# Designing a nanobody against a CBS domain-containing protein

The target is a CBS domain-containing protein from the Asgard group, or possibly one domain of it.

Target sequence: MSSKHSEKASTFGSIASPTVIYCSPDDSIPQVAKLMRDKWVDTIFVKDSANKIVGIITDGIIWDLVAREKDPREHKAHNIMYKPFISVKAEDPIFSIEEFRELIDKSKVKRVAVTKDGKIVGVVRKKFLERFRRYSRHFNVEFTQKNI

Starting nanobody, numbered sequentially along the chain: QVQLVESGGGLVQAGGSLRLACIASGRTDFLIATAWFRQAPGKEREFVAAIVLKIGRTYYGESVKGRFTISRDNAKNTVYLQMNRLKPEDTAVYFCAANVNYTGYLSRPSSYDFWGQGTQVTVSS

Structure prediction before any mutation:
Amino acid sequence: MSSKHSEKASTFGSIASPTVIYCSPDDSIPQVAKLMRDKWVDTIFVKDSANKIVGIITDGIIWDLVAREKDPREHKAHNIMYKPFISVKAEDPIFSIEEFRELIDKSKVKRVAVTKDGKIVGVVRKKFLERFRRYSRHFNVEFTQKNI
Amino acid sequence: QVQLVESGGGLVQAGGSLRLACIASGRTDFLIATAWFRQAPGKEREFVAAIVLKIGRTYYGESVKGRFTISRDNAKNTVYLQMNRLKPEDTAVYFCAANVNYTGYLSRPSSYDFWGQGTQVTVSS
Repeated sequence: MSSKHSEKASTFGSIASPTVIYCSPDDSIPQVAKLMRDKWVDTIFVKDSANKIVGIITDGIIWDLVAREKDPREHKAHNIMYKPFISVKAEDPIFSIEEFRELIDKSKVKRVAVTKDGKIVGVVRKKFLERFRRYSRHFNVEFTQKNI
Repeated sequence: QVQLVESGGGLVQAGGSLRLACIASGRTDFLIATAWFRQAPGKEREFVAAIVLKIGRTYYGESVKGRFTISRDNAKNTVYLQMNRLKPEDTAVYFCAANVNYTGYLSRPSSYDFWGQGTQVTVSS
């Protein structure tokens, strides 16, 4: 069966932010925030001692902690990380997200991990996917008619 | 880090029913979809059914649509395949598979990261 992936559609890999930074479940939230600052990322993946990815921390999660008047110095990554989080394959076209739209919309995490060969290779913002989806609907009819 | 175990296979007369179960253990909170595939001797692995665990959306192969029903019990980390009106052509080893990534290609074996050992279903005429 021929693959629709042979078409020149934008993929999750082509739009992902490629900088992937990890922390330990036992790292403090100030340490996580410092990593975000120093590495210029808004997303940290939590990796346990067995090298398994167990959660995700975003800047929004840290802001929520502060907004709820909780002391970040009293919390560790495993206390505030989100699990599970959604991941997609780097080679998949962005249009394929439509079949999982309900799942994506229900997720509290504003980031989607991008994977290749079982490894996280990037991250994409949920609102960027939403903008890309609206944009692609306007061109989807023209693209299909032109490239059929 | 995820183990899948199938059960419920066996020998059944044509026209009969079987219910397969796929029990997941380990880090199941990252699972996105669970599917059943089957493989008869000398044939390629065939997609049977899939379910998206969080929302319950189901997909079926054409040869089983209307006869098989996939369902889930997320509290038990179990996915079921109810197989009705079985035919000799349904004879195969049935495999449970699961993934941790969203993909629009749920009928492809390459979309799945974890596989069970398989359970034999034999439908006699």

All structures and binding outcomes here are computed predictions, and none comes from an assay.

## The CDR2 and CDR3 loops

Trial 1 makes K54R in CDR2 of the starting design, our first template. That design has no reliable docked position, so its Lys54 has no known partner. The mutant's predicted binding is diminished. It also fails to dock convincingly, so the comparison is uncertain and contacts cannot explain it. The template keeps lysine.

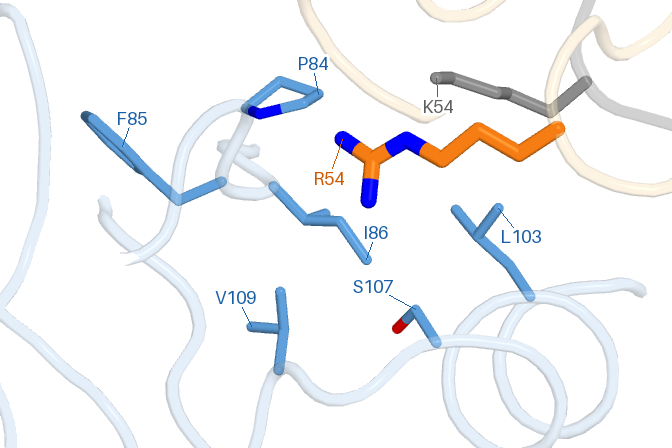
Binder edit K54R near target Pro84, Phe85 and Leu103, with the old side chain gray, the new one orange and target residues blue. Dashes in these pictures mark polar contacts in a single prediction; the text counts only contacts that most of the models share.

Trial 2 makes Y105W in CDR3, where the tyrosine likewise has no dependable contacts. The edit is predicted to make the nanobody bind far better. A definite pose emerges, with the tryptophan resting against target Pro93, Phe95 and Ile148. Its broad indole ring probably covers enough of this nonpolar patch to anchor the loop. Y105W enters the template.

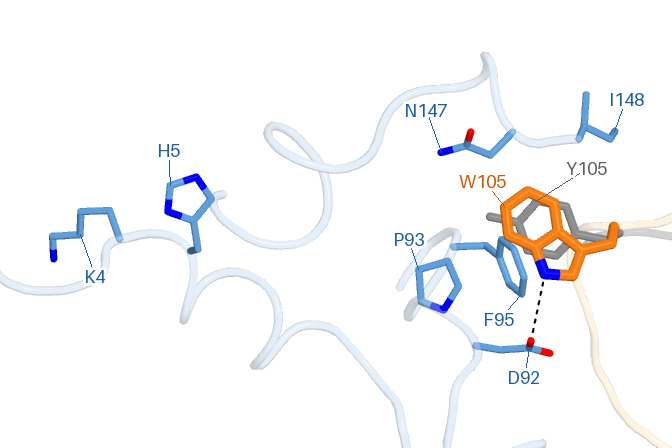
Y105W with target Pro93, Phe95 and Ile148.

Trial 3 makes Y59T in CDR2, removing a tyrosine that hydrogen-bonds to target Glu99. The resulting complex is likely tighter than the template's. Threonine finds no consistent partner in this model, so the contacts do not explain the gain, though they suggest that this hydrogen bond is dispensable. Y59T is carried forward.

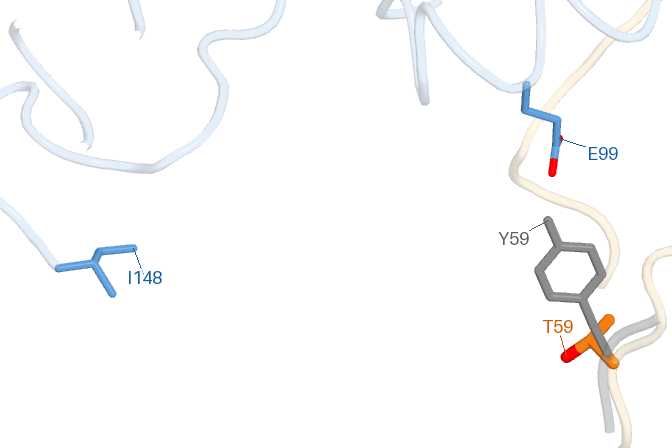
Y59T with target Glu99 and Ile148.

## Along CDR3

Trial 4 makes G104F, replacing a glycine that only grazes target Phe95. Predicted binding is greatly diminished, and the nanobody no longer settles in a reliable position. More nonpolar surface might seem useful beside Phe95, but a large projecting ring probably does not fit this close to the target. Glycine stays.

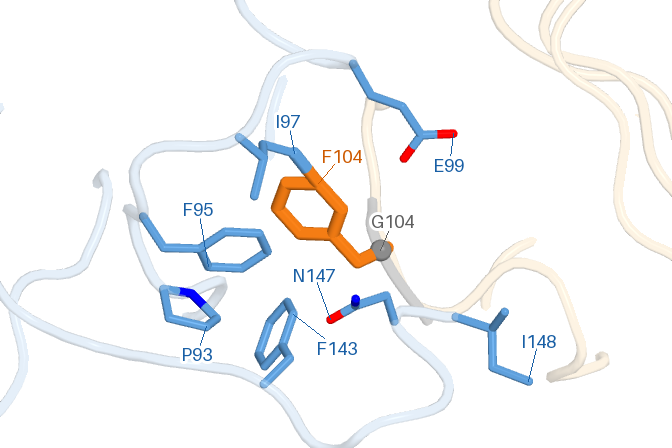
G104F with target Pro93, Phe95 and Ile97.

Trial 5 makes Y102E. The binder's Tyr102 nestles among target Phe12, Val88, Glu99, Phe100 and Leu103. It also hydrogen-bonds to target Glu99 and pairs backbone to backbone with target Ser87. The edit is expected to make binding far worse, and the pose becomes uncertain. Glutamate would bring a negative charge into a mostly hydrophobic pocket, next to an acidic residue, while giving up the ring that fills it. The edit is dropped.

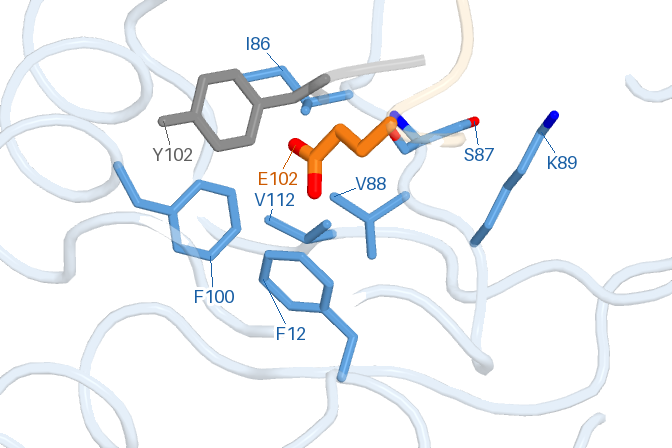
Y102E laid onto the template's pose, with target Phe12, Ser87, Val88 and Phe100.

Trial 6 makes W105G, removing the indole that lies against target Pro93 and Phe95. This complex is likely far looser than the template's, and no clear docking arrangement survives. Glycine leaves the patch uncovered and makes the loop more flexible, and either effect could contribute. Tryptophan remains.

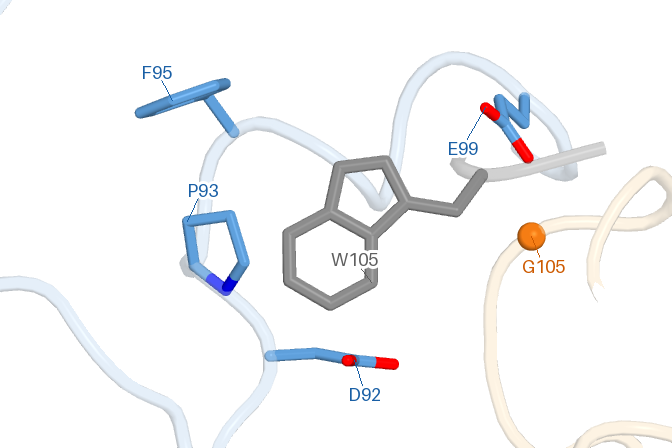
W105G with target Asp92, Pro93 and Phe95.

Trial 7 makes T103F at a threonine in light contact with target Asp92 and Phe95. The mutant's computed binding falls steeply, and its placement is unreliable. A bulky ring here may be incompatible with the way the neighboring binder residues sit. Light contact does not necessarily mean spare room. The template keeps threonine.

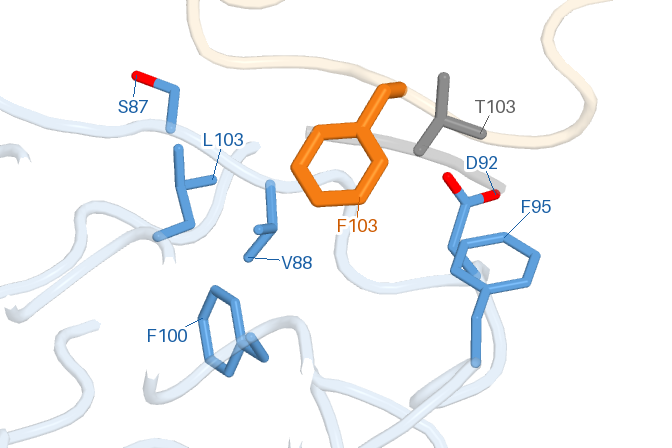
T103F laid onto the template's pose, with target Val88, Asp92 and Phe95.

Trial 8 makes W105F, offering target Pro93 and Phe95 a smaller aromatic ring in place of the indole. The edit is predicted to make the nanobody bind far worse. Phenylalanine loses those contacts and merely brushes target Asp92. Together with the starting tyrosine, this suggests that a single ring lacks the reach or area the patch requires. The edit is not kept.

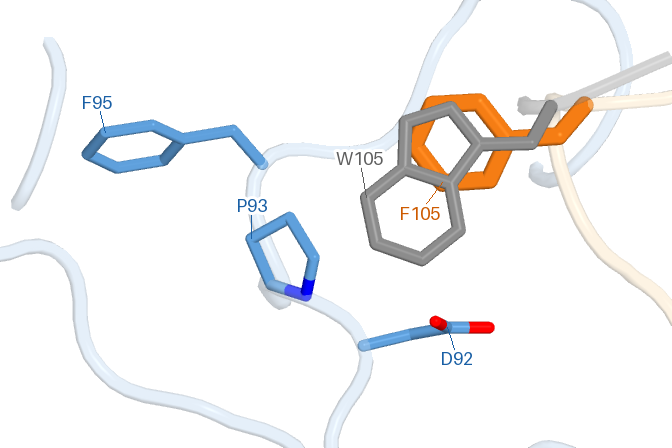
W105F with target Asp92, Pro93 and Phe95.

Trial 9 makes V100T at a valine that just reaches target Ser87. The complex is likely much looser than with the template, and the model cannot place the binder with confidence. So small a contact does not explain so large a loss. Threonine has nearly valine's shape but is polar, so perhaps the valine supports CDR3 through nonpolar packing within the nanobody. Valine stays.

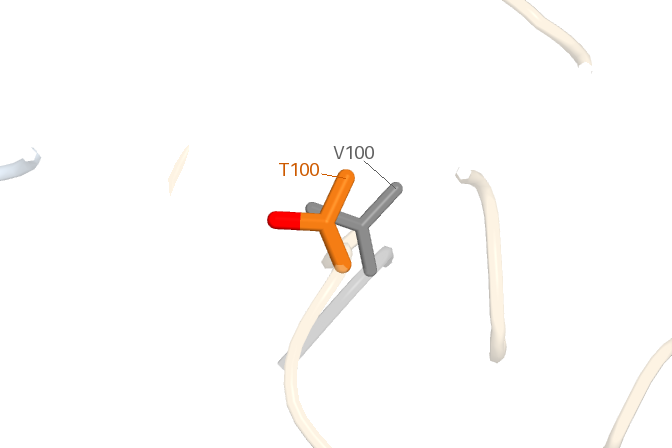
V100T, with no target residue close enough to be drawn.

Trial 10 makes Y102R, again replacing the tyrosine that occupies the pocket by target Val88, Phe100 and Leu103 and bonds to target Glu99. Predicted binding is sharply diminished, with no trustworthy pose. Arginine could in principle pair with the glutamate, but its flexible, charged side chain is probably a poor substitute for a ring in these greasy surroundings. The template is unchanged.

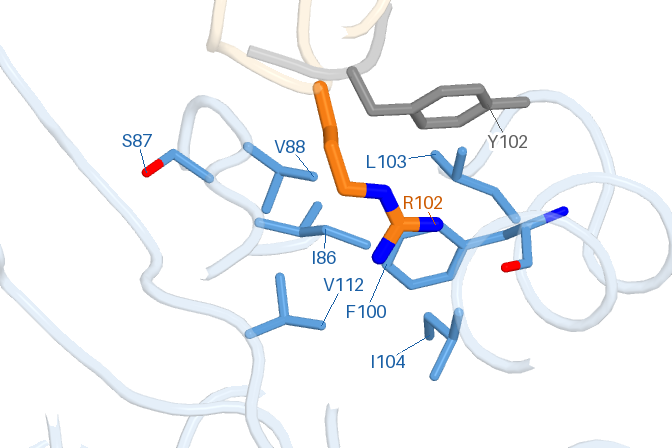
Y102R laid onto the template's pose, with target Val88, Phe100 and Leu103.

Trial 11 makes W105I, trying a branched aliphatic side chain where the indole meets target Pro93 and Phe95. The edit is expected to make binding far worse. Isoleucine holds no lasting contact. Elsewhere, binder Arg108 gains a salt bridge with target Asp92, and binder Ser110 a backbone hydrogen bond to target Lys89, but these do not compensate. Hydrophobicity without tryptophan's size and flat shape appears insufficient, and Trp105 is retained.

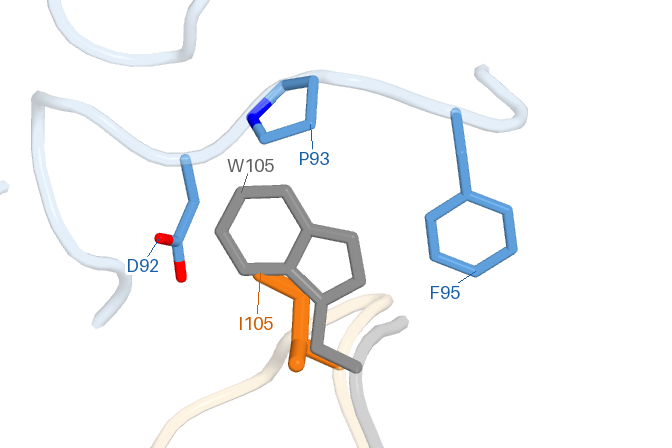
W105I with target Asp92, Pro93 and Phe95.

## Side chains facing the target's helix

Trial 12 makes I55N in CDR2, where isoleucine leans against the target's helical Glu99 and Glu102. The complex is likely far looser than the template's, and its geometry becomes uncertain. Glutamates have nonpolar carbons beneath their charged tips, and isoleucine probably fits against these better than polar asparagine does. Isoleucine stays.

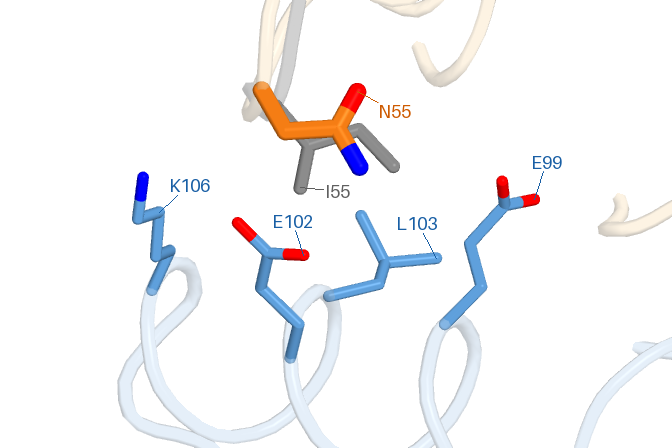
I55N laid onto the template's pose, with target Glu99, Glu102, Leu103 and Lys106.

Trial 13 makes R57K in CDR2. The arginine lies along target Glu99 and forms a salt bridge with it. The mutant's modelled binding is greatly diminished. Yet lysine preserves both interactions, so the local contacts do not explain the drop. Elsewhere, binder Asn101 gains a hydrogen bond to target Thr115 while binder Tyr102 loses touch with target Phe12, which may reflect a less favorable seating of CDR3. Arginine is kept.

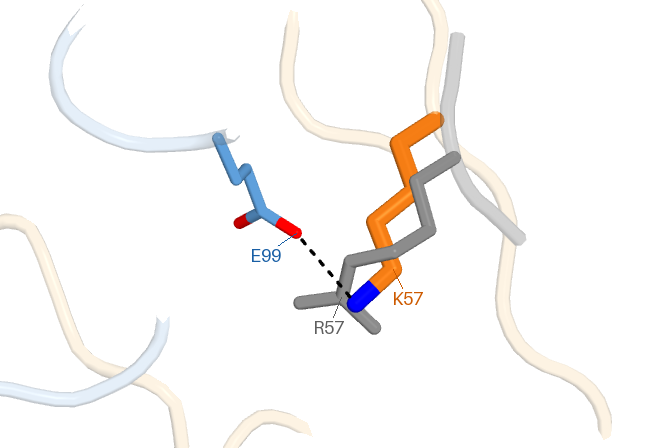
R57K with target Glu99.

Trial 14 makes Y102F, keeping the ring that fills the target's pocket but removing the hydroxyl available to target Glu99. The edit is predicted to make the nanobody bind far worse, and a dependable pose is lost. Since only the hydroxyl differs, its hydrogen bond is probably important. Read alongside the glutamate and arginine variants, this suggests that the site needs both a ring and a polar tip. Tyrosine remains.

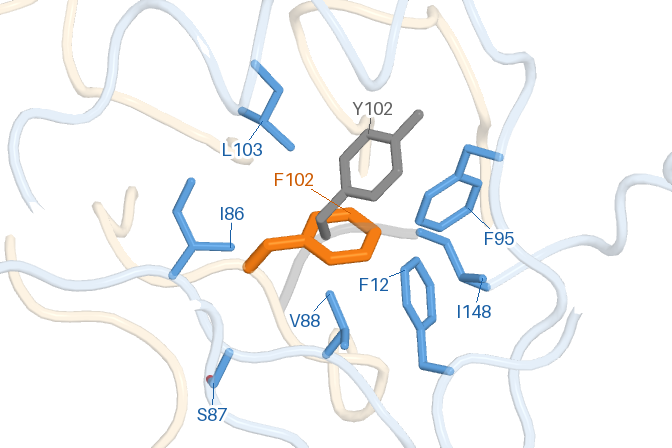
Y102F with target Phe12, Val88, Phe95 and Leu103.

## Around the target's strands and helix

Trial 15 makes N101Y in CDR3, where asparagine rests against Ser87 on a target strand. The complex is likely tighter than with the template. Tyrosine maintains that contact, extends along target Lys89 and hydrogen-bonds to it. A flat ring suits lysine's long hydrocarbon stem, so the extra coverage plausibly accounts for the gain. N101Y joins the template.

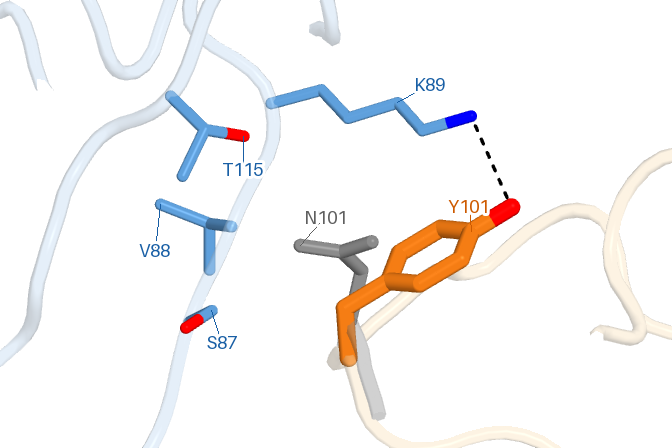
N101Y with target Ser87, Lys89 and Thr115.

Trial 16 combines A33R in CDR1, T59R in CDR2 and G104P in CDR3. In the current template, Ala33 has no regular partner, Thr59 now touches target Ile148, and Gly104 skims target Phe95, Asn147 and Ile148. The triple mutant's predicted binding is enhanced.

Binder Arg33 forms a salt bridge with target Glu99, Pro104 fits against target Phe95 and Ile97, and Arg59 makes no persistent contact. The surrounding interface also adjusts. Binder Arg27 meets target Lys52 and hydrogen-bonds to the backbone of target Ile53, while binder Val52 reaches target Glu99. That glutamate loses its contact with binder Ile55 and its salt bridge with binder Arg57, and binder Tyr101 loses its hydrogen bond to target Lys89.

Compact proline may fit where phenylalanine did not, while stiffening the loop, and the new salt bridge may help too. No variant separates the edits, however, so none can take the credit. All three are carried forward.

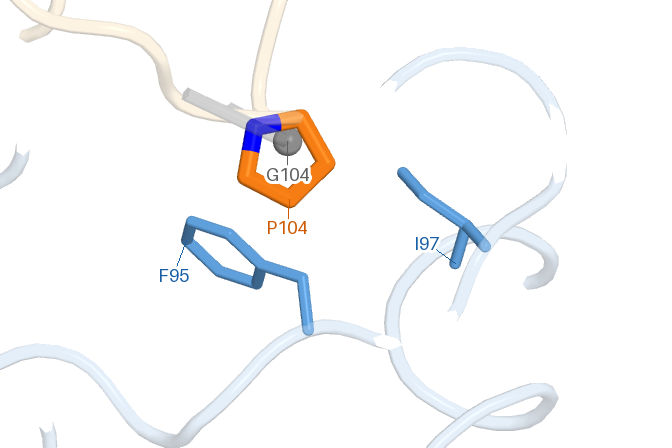
G104P with target Phe95 and Ile97.

Trial 17 makes T103Y at the threonine lying lightly against target Asp92 and Phe95. The edit is expected to make binding far worse. The new tyrosine contacts target Ser87, Val88 and Lys89 and hydrogen-bonds to target Thr115, but the nanobody adopts a different pose. As with phenylalanine here, the ring seems not to fit the template's arrangement, and its own contacts do not make up for the rearrangement. Threonine stays.

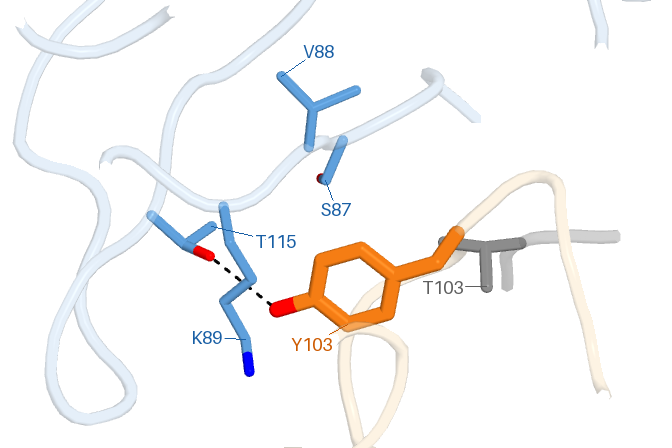
T103Y with the previous binder laid onto the new pose, beside target Ser87, Val88, Lys89 and Thr115.

Trial 18 makes R57H. The arginine now lies against target Glu98 and Glu99 and forms a salt bridge with target Glu102. The complex is likely about as tight as the template's. Histidine stays against target Glu99 and hydrogen-bonds to both Glu99 and Glu102, which may offset the lost salt bridge. A full positive charge therefore seems unnecessary here in this template. With no clear gain, arginine is retained.

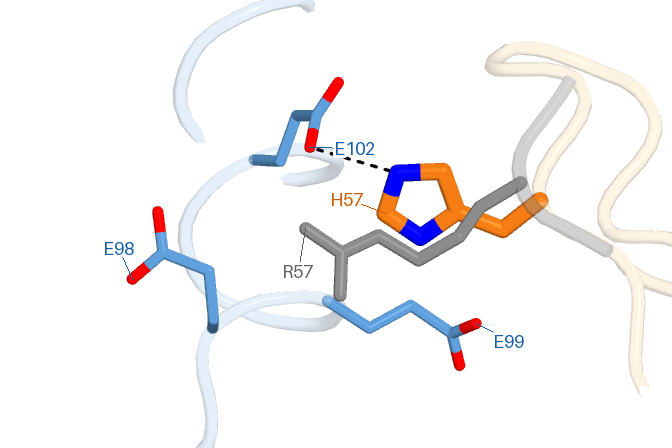
R57H with target Glu98, Glu99 and Glu102.

## What the target wants from a binder

The best design comes from trial 16 and carries A33R, Y59R, N101Y, G104P and Y105W. It is predicted to bind far better than the start, with a confidently modelled interface.

Final sequence: QVQLVESGGGLVQAGGSLRLACIASGRTDFLIRTAWFRQAPGKEREFVAAIVLKIGRTRYGESVKGRFTISRDNAKNTVYLQMNRLKPEDTAVYFCAANVYYTPWLSRPSSYDFWGQGTQVTVSS

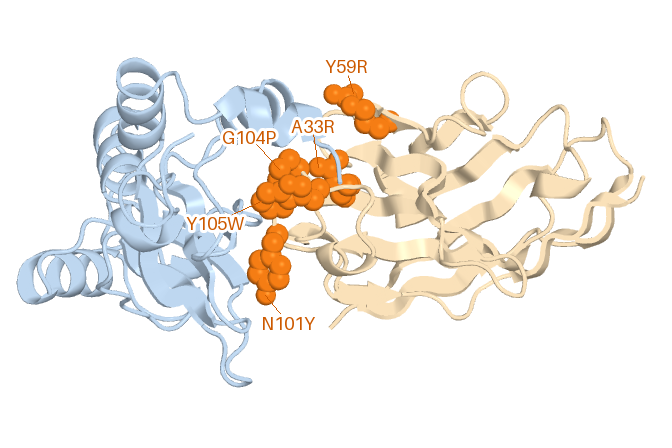
The final complex, with the target pale blue, the binder pale orange and side chains that differ from the start as orange spheres.

The predictions favor an interface built around CDR3. Binder position 102 calls for tyrosine, with its ring among target Phe95, Phe100 and Leu103, its hydroxyl available to target Glu99 and its backbone paired with target Ser87. Position 105 calls for tryptophan, covering target Pro93 and Phe95 and reaching Asp92 and Phe143. Tyrosine at 101 suits the strand surface of target Ser87, Lys89 and Thr115. Between these aromatics, compact residues are favored: threonine at 103, and proline or glycine at 104.

Along the target's acidic helix, the models favor nonpolar isoleucine at binder position 55 and arginine at 57, where histidine does about as well. Binder Arg33 pairs with target Glu99, though its separate contribution is unknown. At the margins, binder Arg27 and Phe30 meet the target around Lys52 and Phe85, but neither is varied.

The predictions argue against smaller side chains at binder position 105, charge or loss of the hydroxyl at 102, bulky aromatics at 103 or 104, and polar replacements for Val100 or Ile55. Even conservative swaps deserve caution, since lysine at 57 keeps its salt bridge yet is predicted to bind far worse.